Mutations in a minibinder against a bacterial Uma2 family endonuclease

A proline in a surface loop marked the site on this target, a bacterial Uma2 family endonuclease. Valines lay on either side of it, and the site continued across several strands to a helix bearing both positively charged and hydrophobic side chains.

Target sequence, possibly a single domain: MNEITSLSQLDLNGSYSYGDYLKWKFQERVEIIKGKIMAMSPAPNRLHQRISMKLTKAFLDVFDSHQCELYVAPFDVRFPDSNGKIKTVVQPDLCVICDPNKLDEKGCIGAPDLIVEILSPGNSKREMKDKYELYQEQGVSEYWIVRPEEQHIQIYVLENGRYIGVQPVVEGDVVTSIKFPALSFDTSGLYEL

Starting binder, 63 residues: NLYYFSDQKIFMTFEEFKEFYKEFKGIENPSEKEFKIYFSIYLSGLELLIDDDEWEEVDRLRQ

In silico complex, binder last:
Amino acid sequence: MNEITSLSQLDLNGSYSYGDYLKWKFQERVEIIKGKIMAMSPAPNRLHQRISMKLTKAFLDVFDSHQCELYVAPFDVRFPDSNGKIKTVVQPDLCVICDPNKLDEKGCIGAPDLIVEILSPGNSKREMKDKYELYQEQGVSEYWIVRPEEQHIQIYVLENGRYIGVQPVVEGDVVTSIKFPALSFDTSGLYEL
Amino acid sequence: NLYYFSDQKIFMTFEEFKEFYKEFKGIENPSEKEFKIYFSIYLSGLELLIDDDEWEEVDRLRQ
């Protein structure tokens, strides 16, 4: 049996599991939602990395000594289906997990308490819609969409199984997490190289 | 925390959005730049809620 060593060897219309994912021997990061490979953009650009580092610093100020644990990509977050099969794996840019029973050697199983996604050029509307629906369905309590081109953060909180959008955070505002009120910081300069 | 109506889909032109935004936020004299920023945010949020065959309408509104 030949190993899968290139993303081009995969049928993008195929159905894949986390078990399949673990056997692949290529460098590209892929995400799988309900068995389908998302058309992933290439590695994050310089700006994405700069924003990611600034957010990580702000989050560590809260979570470094906290009972909840902060993780940054690459870090697998998997979601079992109703039959217990794992056909969904994503790597959020940042996530916070408070339930230690969701953590294992491979990452997280089940919904983090907070997910942050930082958009890059090439992220599609379909990818963003699929992730929004996935995180809502799986019970991610708070979800941040950081949009560097527009220089704002959209925040969603889960109430009764549905996301409610809160006041968006425009560059220069102080952002404060709803679930974690101690997580609060000035977004001035967040989008600067 | 009432920027965004629940999950109801509402297509608005920029001019309709400006009237909605003034009523909703109570802001007396927002700048044109401020309106454009929040309209862009509204459209980006709407894209997450609507069917993908409706994305072309959002693209037209964004112009």

All structures and binding effects described here were predicted by computer, and none was measured. Each mutant was made from the incumbent, the best design up to that point, and compared with it. Residues numbered above 100 belong to the target and the rest to the binder.

In the starting model, the binder's second helix ran from that proline, Pro168, to target Met128 and Tyr132. Its third helix met target Lys125 and Arg126, and its N-terminal loop lay near target residues 162 to 168.

The first mutant combined Tyr38Arg and Ile50Pro. Tyr38, in the second helix, had rested on target Pro168 and Val170, while Ile50, in the following loop, had a backbone hydrogen bond with target Lys129. The predicted effect was strongly negative, and the binder could not be placed reliably. Arginine may have suited the nonpolar patch poorly, or proline may have distorted the loop.

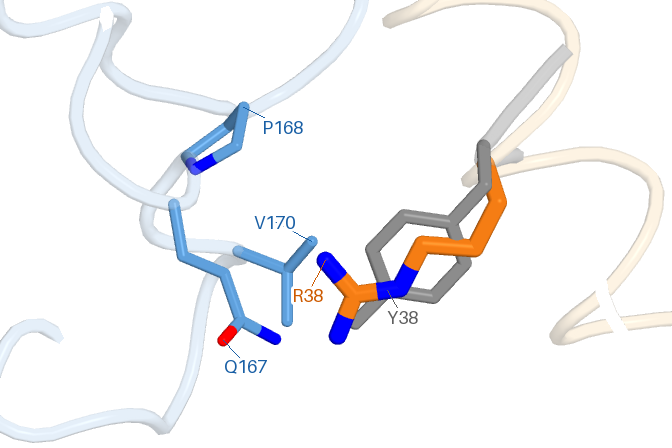
Tyr38Arg near target Gln167, Pro168 and Val170, with the old side chain gray, the new one orange and target residues blue. These views use one predicted model apiece and draw its polar contacts as dashes; only those that persist from model to model count as bonds in the text.

Asn1Asp came with Ile41Phe. Asn1 had only grazed target residues 164 to 167, whereas Ile41, in the second helix, lay against His152 and Pro168 and had a backbone hydrogen bond with Gln154. This mutant ranked lower. Phe41 reached target His152, Gln154, Pro168, Val169 and Val170, but Tyr38 lost its contact with Val170. The larger ring may have gained surface at its neighbor's expense.

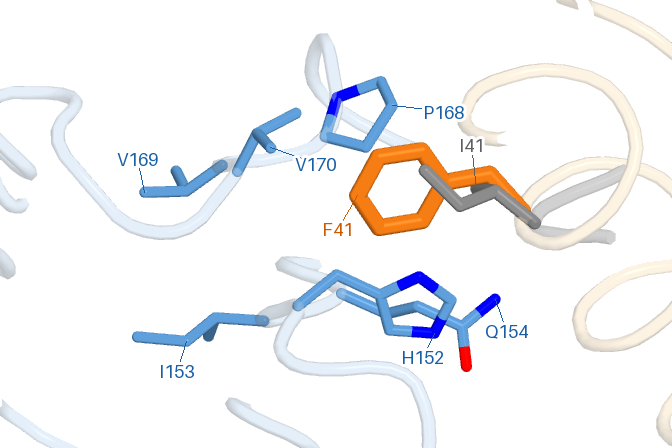
Ile41Phe among target His152, Gln154, Pro168 and Val170.

Ile41Thr and Leu48Glu both fell in the second helix. Ile41 had sat on target His152 and Pro168, and Leu48 had nestled among Met128, Tyr132 and Tyr156. Together they were predicted to be very harmful, and no dependable binding arrangement emerged. Burying a carboxylate among hydrophobic side chains is costly, which offered one explanation, though the smaller, more polar threonine could also have contributed.

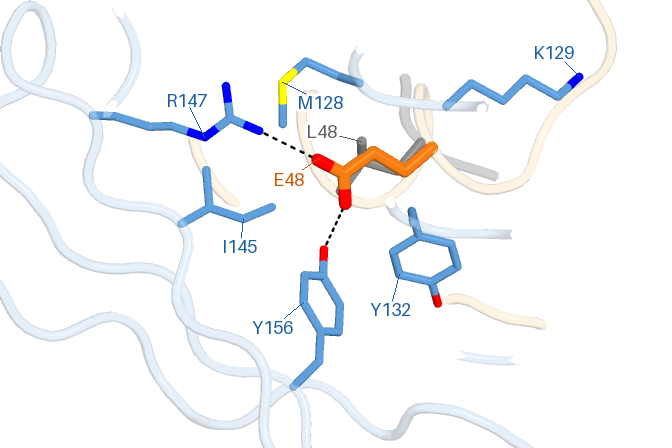
Leu48Glu with target Met128, Tyr132, Tyr156 and their neighbors.

Leu2Ile was paired with Ser44Asn. Leu2, in the N-terminal loop, had no consistent partner, and Ser44, in the second helix, touched target Arg147. The mutant ranked higher and became the incumbent. Ile2 now lay against target Val166 and Ile178. Asn44 stayed on Arg147 and hydrogen-bonded to target Glu150, as did binder Ser40. The longer amide probably reached a partner that serine could not, but the new hydrophobic contact might equally have explained the gain.

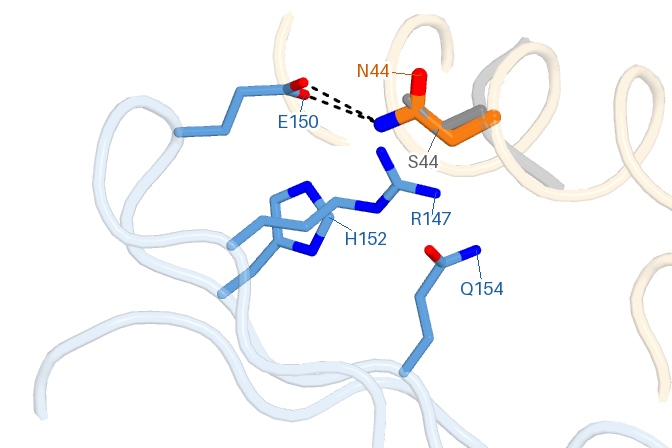
Ser44Asn beside target Arg147, Glu150, His152 and Gln154.

Asn44Glu and Glu47Arg altered the charges along the second helix. Asn44 had bonded to target Glu150, and Glu47 had formed a salt bridge with target Lys125. The pair ranked far lower, with no trustworthy model of the complex. Repulsion was plausible at both positions, since each new side chain carried the same charge as the old one's partner.

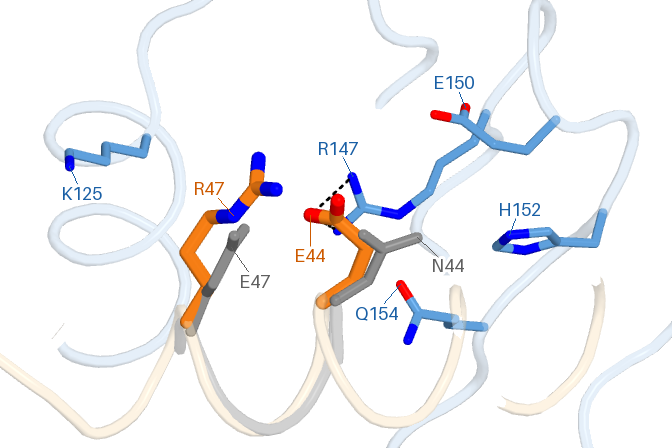
Asn44Glu and Glu47Arg with target Lys125, Arg147, Glu150 and His152.

Tyr3Lys and Ile10Lys put two lysines into the binder's N-terminal loop region. In the incumbent, Tyr3 leaned on target Gln167 and Ile10 had no lasting target contact. The predicted effect was positive, and both mutations were carried forward. Lys3 only brushed target residues 165 to 167, and Lys10 found no partner. Elsewhere, Asn44 gained a hydrogen bond to target His152, while Ile41 lost its backbone bond with Gln154. These contacts did not clearly explain the improvement.

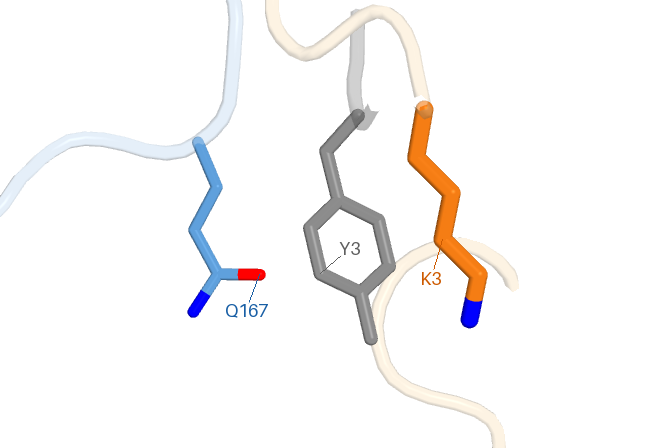
Tyr3Lys next to target Gln167.

In the same loop, Tyr4Lys accompanied Asp7Asn. Tyr4 had hydrogen-bonded to target Glu159, and both old residues had touched Ile164. The combination was predicted to be helpful and became the new incumbent. Lys4 and Asn7 both remained on Ile164, the bond to Glu159 disappeared, and Ile41 came to rest against target Gln154. A more positive loop may have suited the neighborhood of Glu159, although no salt bridge appeared.

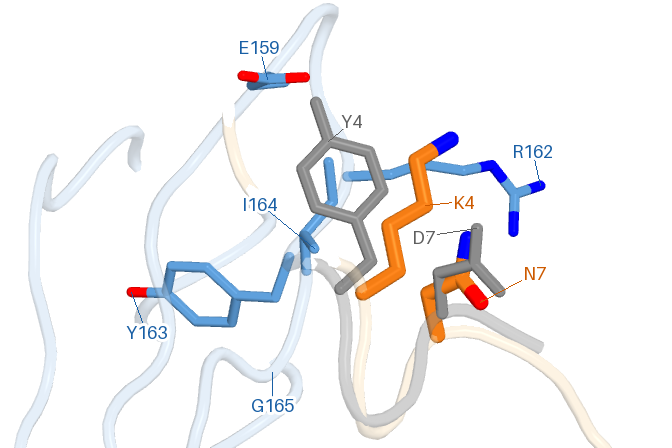
Tyr4Lys and Asp7Asn near target Glu159, Arg162 and Ile164.

Another mutant carried Tyr38Phe and Asp52Leu. Tyr38 had covered target Pro168 and Val170, and Asp52, in the third helix, had a salt bridge with target Arg126. It ranked far below the incumbent, and its position on the target was uncertain. Leucine could not keep the salt bridge and phenylalanine lacked the tyrosine hydroxyl, so either loss could have mattered.

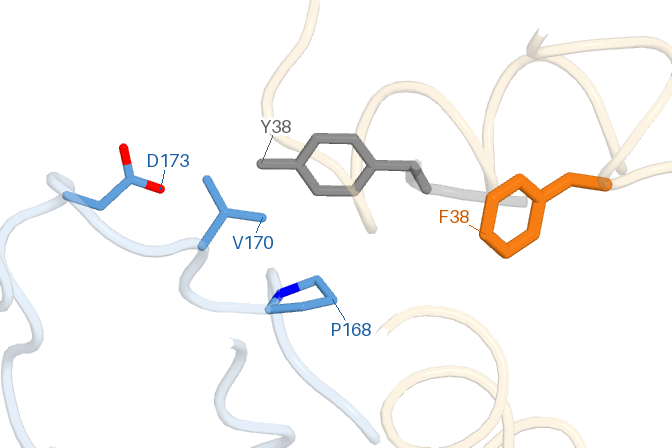
Tyr38Phe, laid onto the earlier design's pose, with target Pro168, Val170 and Asp173.

Lys25Leu and Tyr38Leu replaced a first-helix lysine that skimmed target Gln167 and the ring that lay over Pro168 and Val170. The predicted effect was large and negative. The binder shifted, and neither leucine held a steady target contact. Leu48 and Trp55 picked up contacts with target Lys129, but the N-terminal loop loosened: Ile2 left Val166, Lys4 left Ile164, and Phe5 lost its backbone-to-backbone hydrogen bond with Gly165. Leucine may have been a poor substitute for a flat ring against proline.

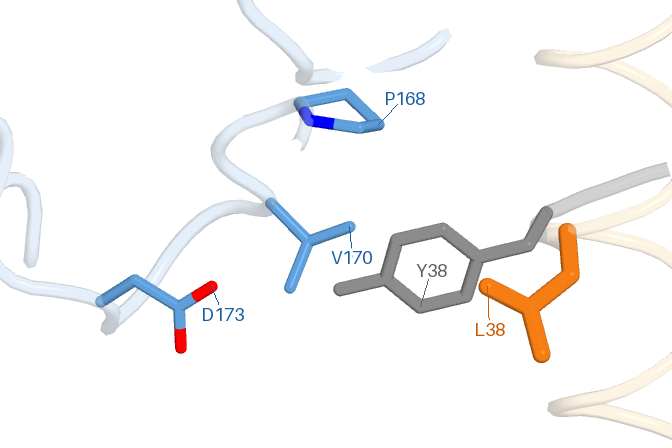
Tyr38Leu with target Pro168, Val170 and Asp173.

Asn44Asp was tried with Glu54Asp. Asn44 had touched target Arg147 and hydrogen-bonded to Glu150 and His152, while Glu54, in the third helix, had no regular partner. This mutant ranked much lower. Asp44 kept the His152 bond and formed a salt bridge with Arg147, but its charge sat close to that of Glu150. The loop contacts of Ile2 and Lys4 and the Phe5 backbone bond were also lost. Repulsion from Glu150 may have outweighed the new salt bridge.

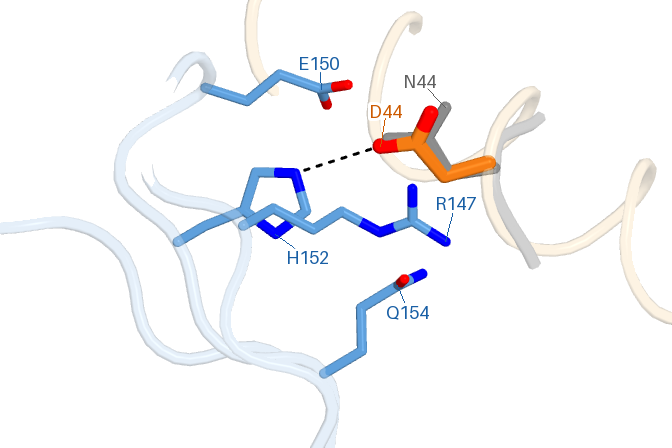
Asn44Asp among target Arg147, Glu150, His152 and Gln154.

Ser6Lys was combined with Tyr38Phe. The backbone of Ser6 had hydrogen-bonded to that of target Gly165, and Tyr38 had rested on Pro168 and Val170. The mutations were predicted to be harmful. Phe38 preserved the ring's contacts, but Lys6 had no stable partner, and the loop again loosened at Ile2, Lys4 and Phe5. That pointed toward the loop as the cause, without ruling out the missing hydroxyl.

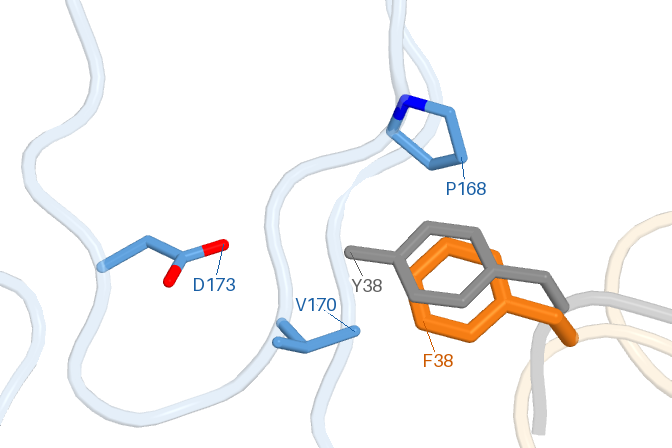
Tyr38Phe beside target Pro168, Val170 and Asp173.

Asn7Leu and Lys25Ala changed a loop residue lying on target Ile164 and a first-helix residue at the fringe of Gln167. The result ranked far lower. Neither new side chain engaged the target steadily. Phe5 came off Val166, Ser6 lost its backbone bond with Gly165, and binder Phe24 left Gln167. Asparagine may have supported a loop shape that leucine did not, or Lys25 may have helped position its neighbor.

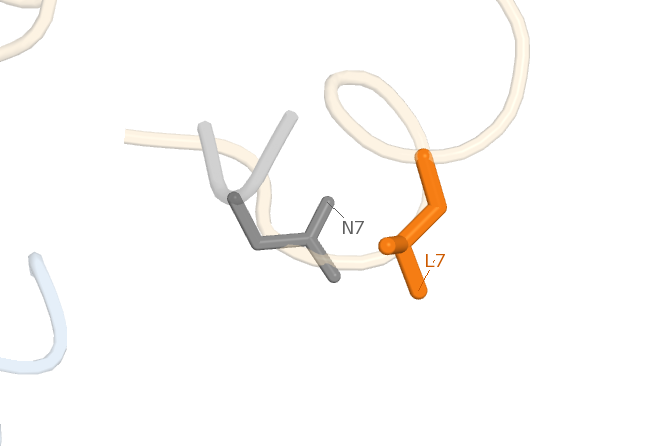
Asn7Leu, with the old binder laid onto the new pose and no target residue near enough to draw.

Tyr38Ile and Ser40His both lay in the second helix, where Tyr38 met target Pro168 and Val170 and Ser40 now made only glancing contact with Glu150. Their predicted effect was strongly negative, and the model settled on no reliable placement. A branched isoleucine probably could not reproduce the ring's broad face, and histidine may have been too bulky at position 40.

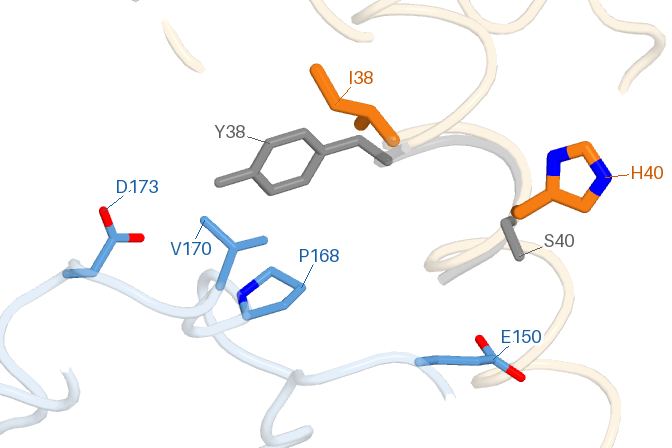
Tyr38Ile and Ser40His, laid onto the earlier design's pose, with target Glu150, Pro168, Val170 and Asp173.

Ser6Glu came with Asp51Trp. Ser6 had paired with the backbone of target Gly165, and Asp51, in the loop before the third helix, had scarcely reached Lys129. This pair was predicted to be very harmful. Neither replacement held a target contact, and the N-terminal loop loosened at Ile2, Lys4 and Phe5. New contacts from Ile41 to Gln154 and from Trp55 to Lys129 did not compensate. Since both lysine and glutamate at position 6 accompanied this loosening, serine's size or backbone preference may have mattered more than the sign of the charge.

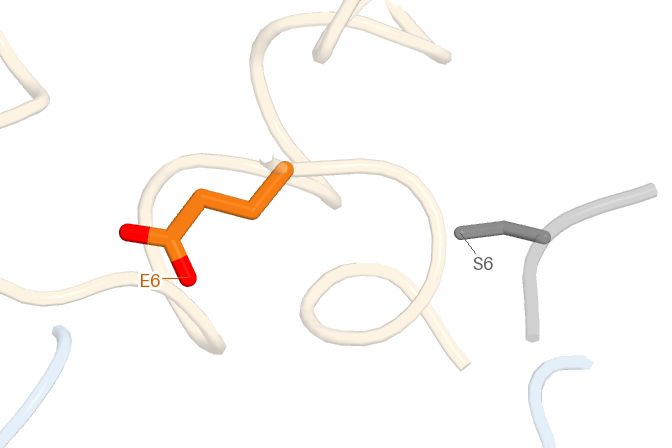
Ser6Glu, with the old binder laid onto the new pose and no target residue within drawing range.

Ile2Trp and Asn7Gln enlarged two loop residues that had touched target Val166 and Ile164, respectively. The mutant ranked lower. Trp2 spread over Val166, Gln167 and Pro168, and Gln7 stayed on Ile164. Lys3 replaced Lys4 against Ile164 and Ser6 gained contacts with Gly165, but Phe5 lost both its backbone bond and its contact with Val166. The added bulk seemed to rearrange the loop at the cost of its original pairing.

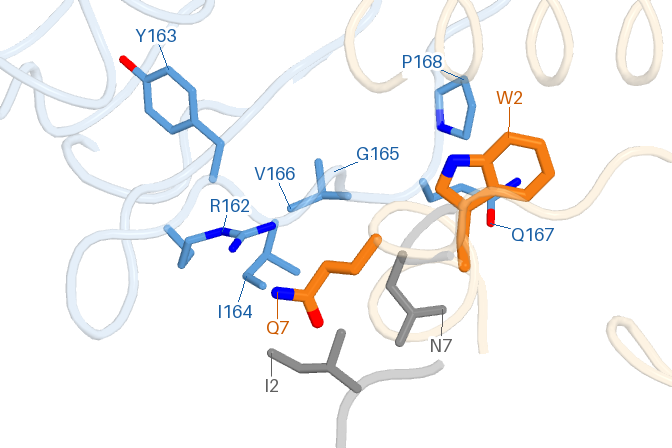
Ile2Trp and Asn7Gln along target Arg162 to Pro168, with the old binder laid onto the new pose.

Phe14Tyr was paired with Asn44Asp. Phe14, in the first helix, had no persistent target contact, while Asn44 had lain against target Arg147 and bonded to Glu150 and His152. The predicted effect was negative. Tyr14 found no target partner, Asp44 again bridged to Arg147 close to the like charge of Glu150, and the loop loosened at Ile2, Lys4 and Phe5. A setback with two different companion mutations suggested that aspartate was unfavorable here, though it was never tested alone.

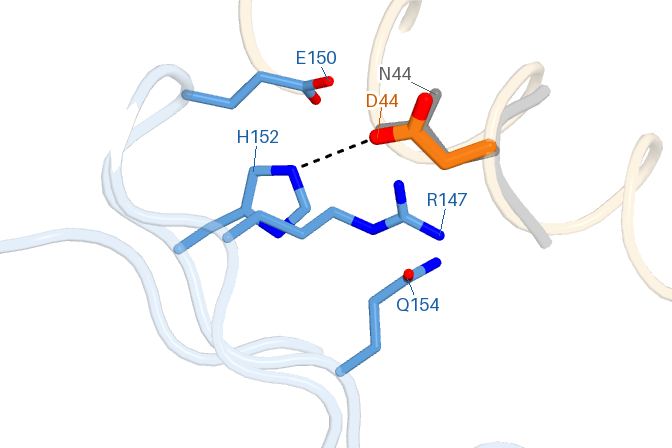
Asn44Asp near target Arg147, Glu150, His152 and Gln154.

The best design overall was the incumbent carrying Leu2Ile, Tyr3Lys, Tyr4Lys, Asp7Asn, Ile10Lys and Ser44Asn. It ranked far higher than the starting binder, and its interface was predicted with confidence. Because its mutations arrived in pairs, their individual contributions remained unknown.

Final binder: NIKKFSNQKKFMTFEEFKEFYKEFKGIENPSEKEFKIYFSIYLNGLELLIDDDEWEEVDRLRQ

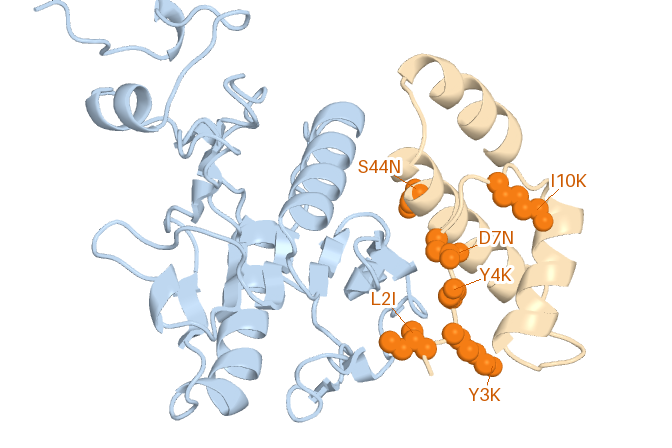
The final complex, with the target pale blue, the binder pale orange and side chains that differ from the start shown as orange spheres.

The predictions favored a binder whose second helix matched each patch it crossed: tyrosine at 38 over target Pro168 and Val170, a medium-sized hydrophobic residue at 41 against His152, Gln154 and Pro168, and leucines at 48 and 49 around Tyr132. At 44 they favored a neutral amide, able to hydrogen-bond to Glu150 and His152 while lying beside Arg147. The target's Lys125 and Arg126 were met by acidic binder residues at 47, 52 and 59 and by Trp55, although positions 49, 55 and 59 were never varied.

They also favored an N-terminal loop with the backbones of Phe5 and Ser6 bonded to target Gly165, isoleucine at 2 on Val166, and Lys4 and Asn7 on Ile164. Judging from paired mutations, the changes to avoid were replacing Tyr38, putting an acid at 44 or 48, removing the acids at 47 or 52, and adding bulk at 2, 6, 7 or 41. A larger side chain or an extra salt bridge brought no predicted benefit when established contacts were lost along with it.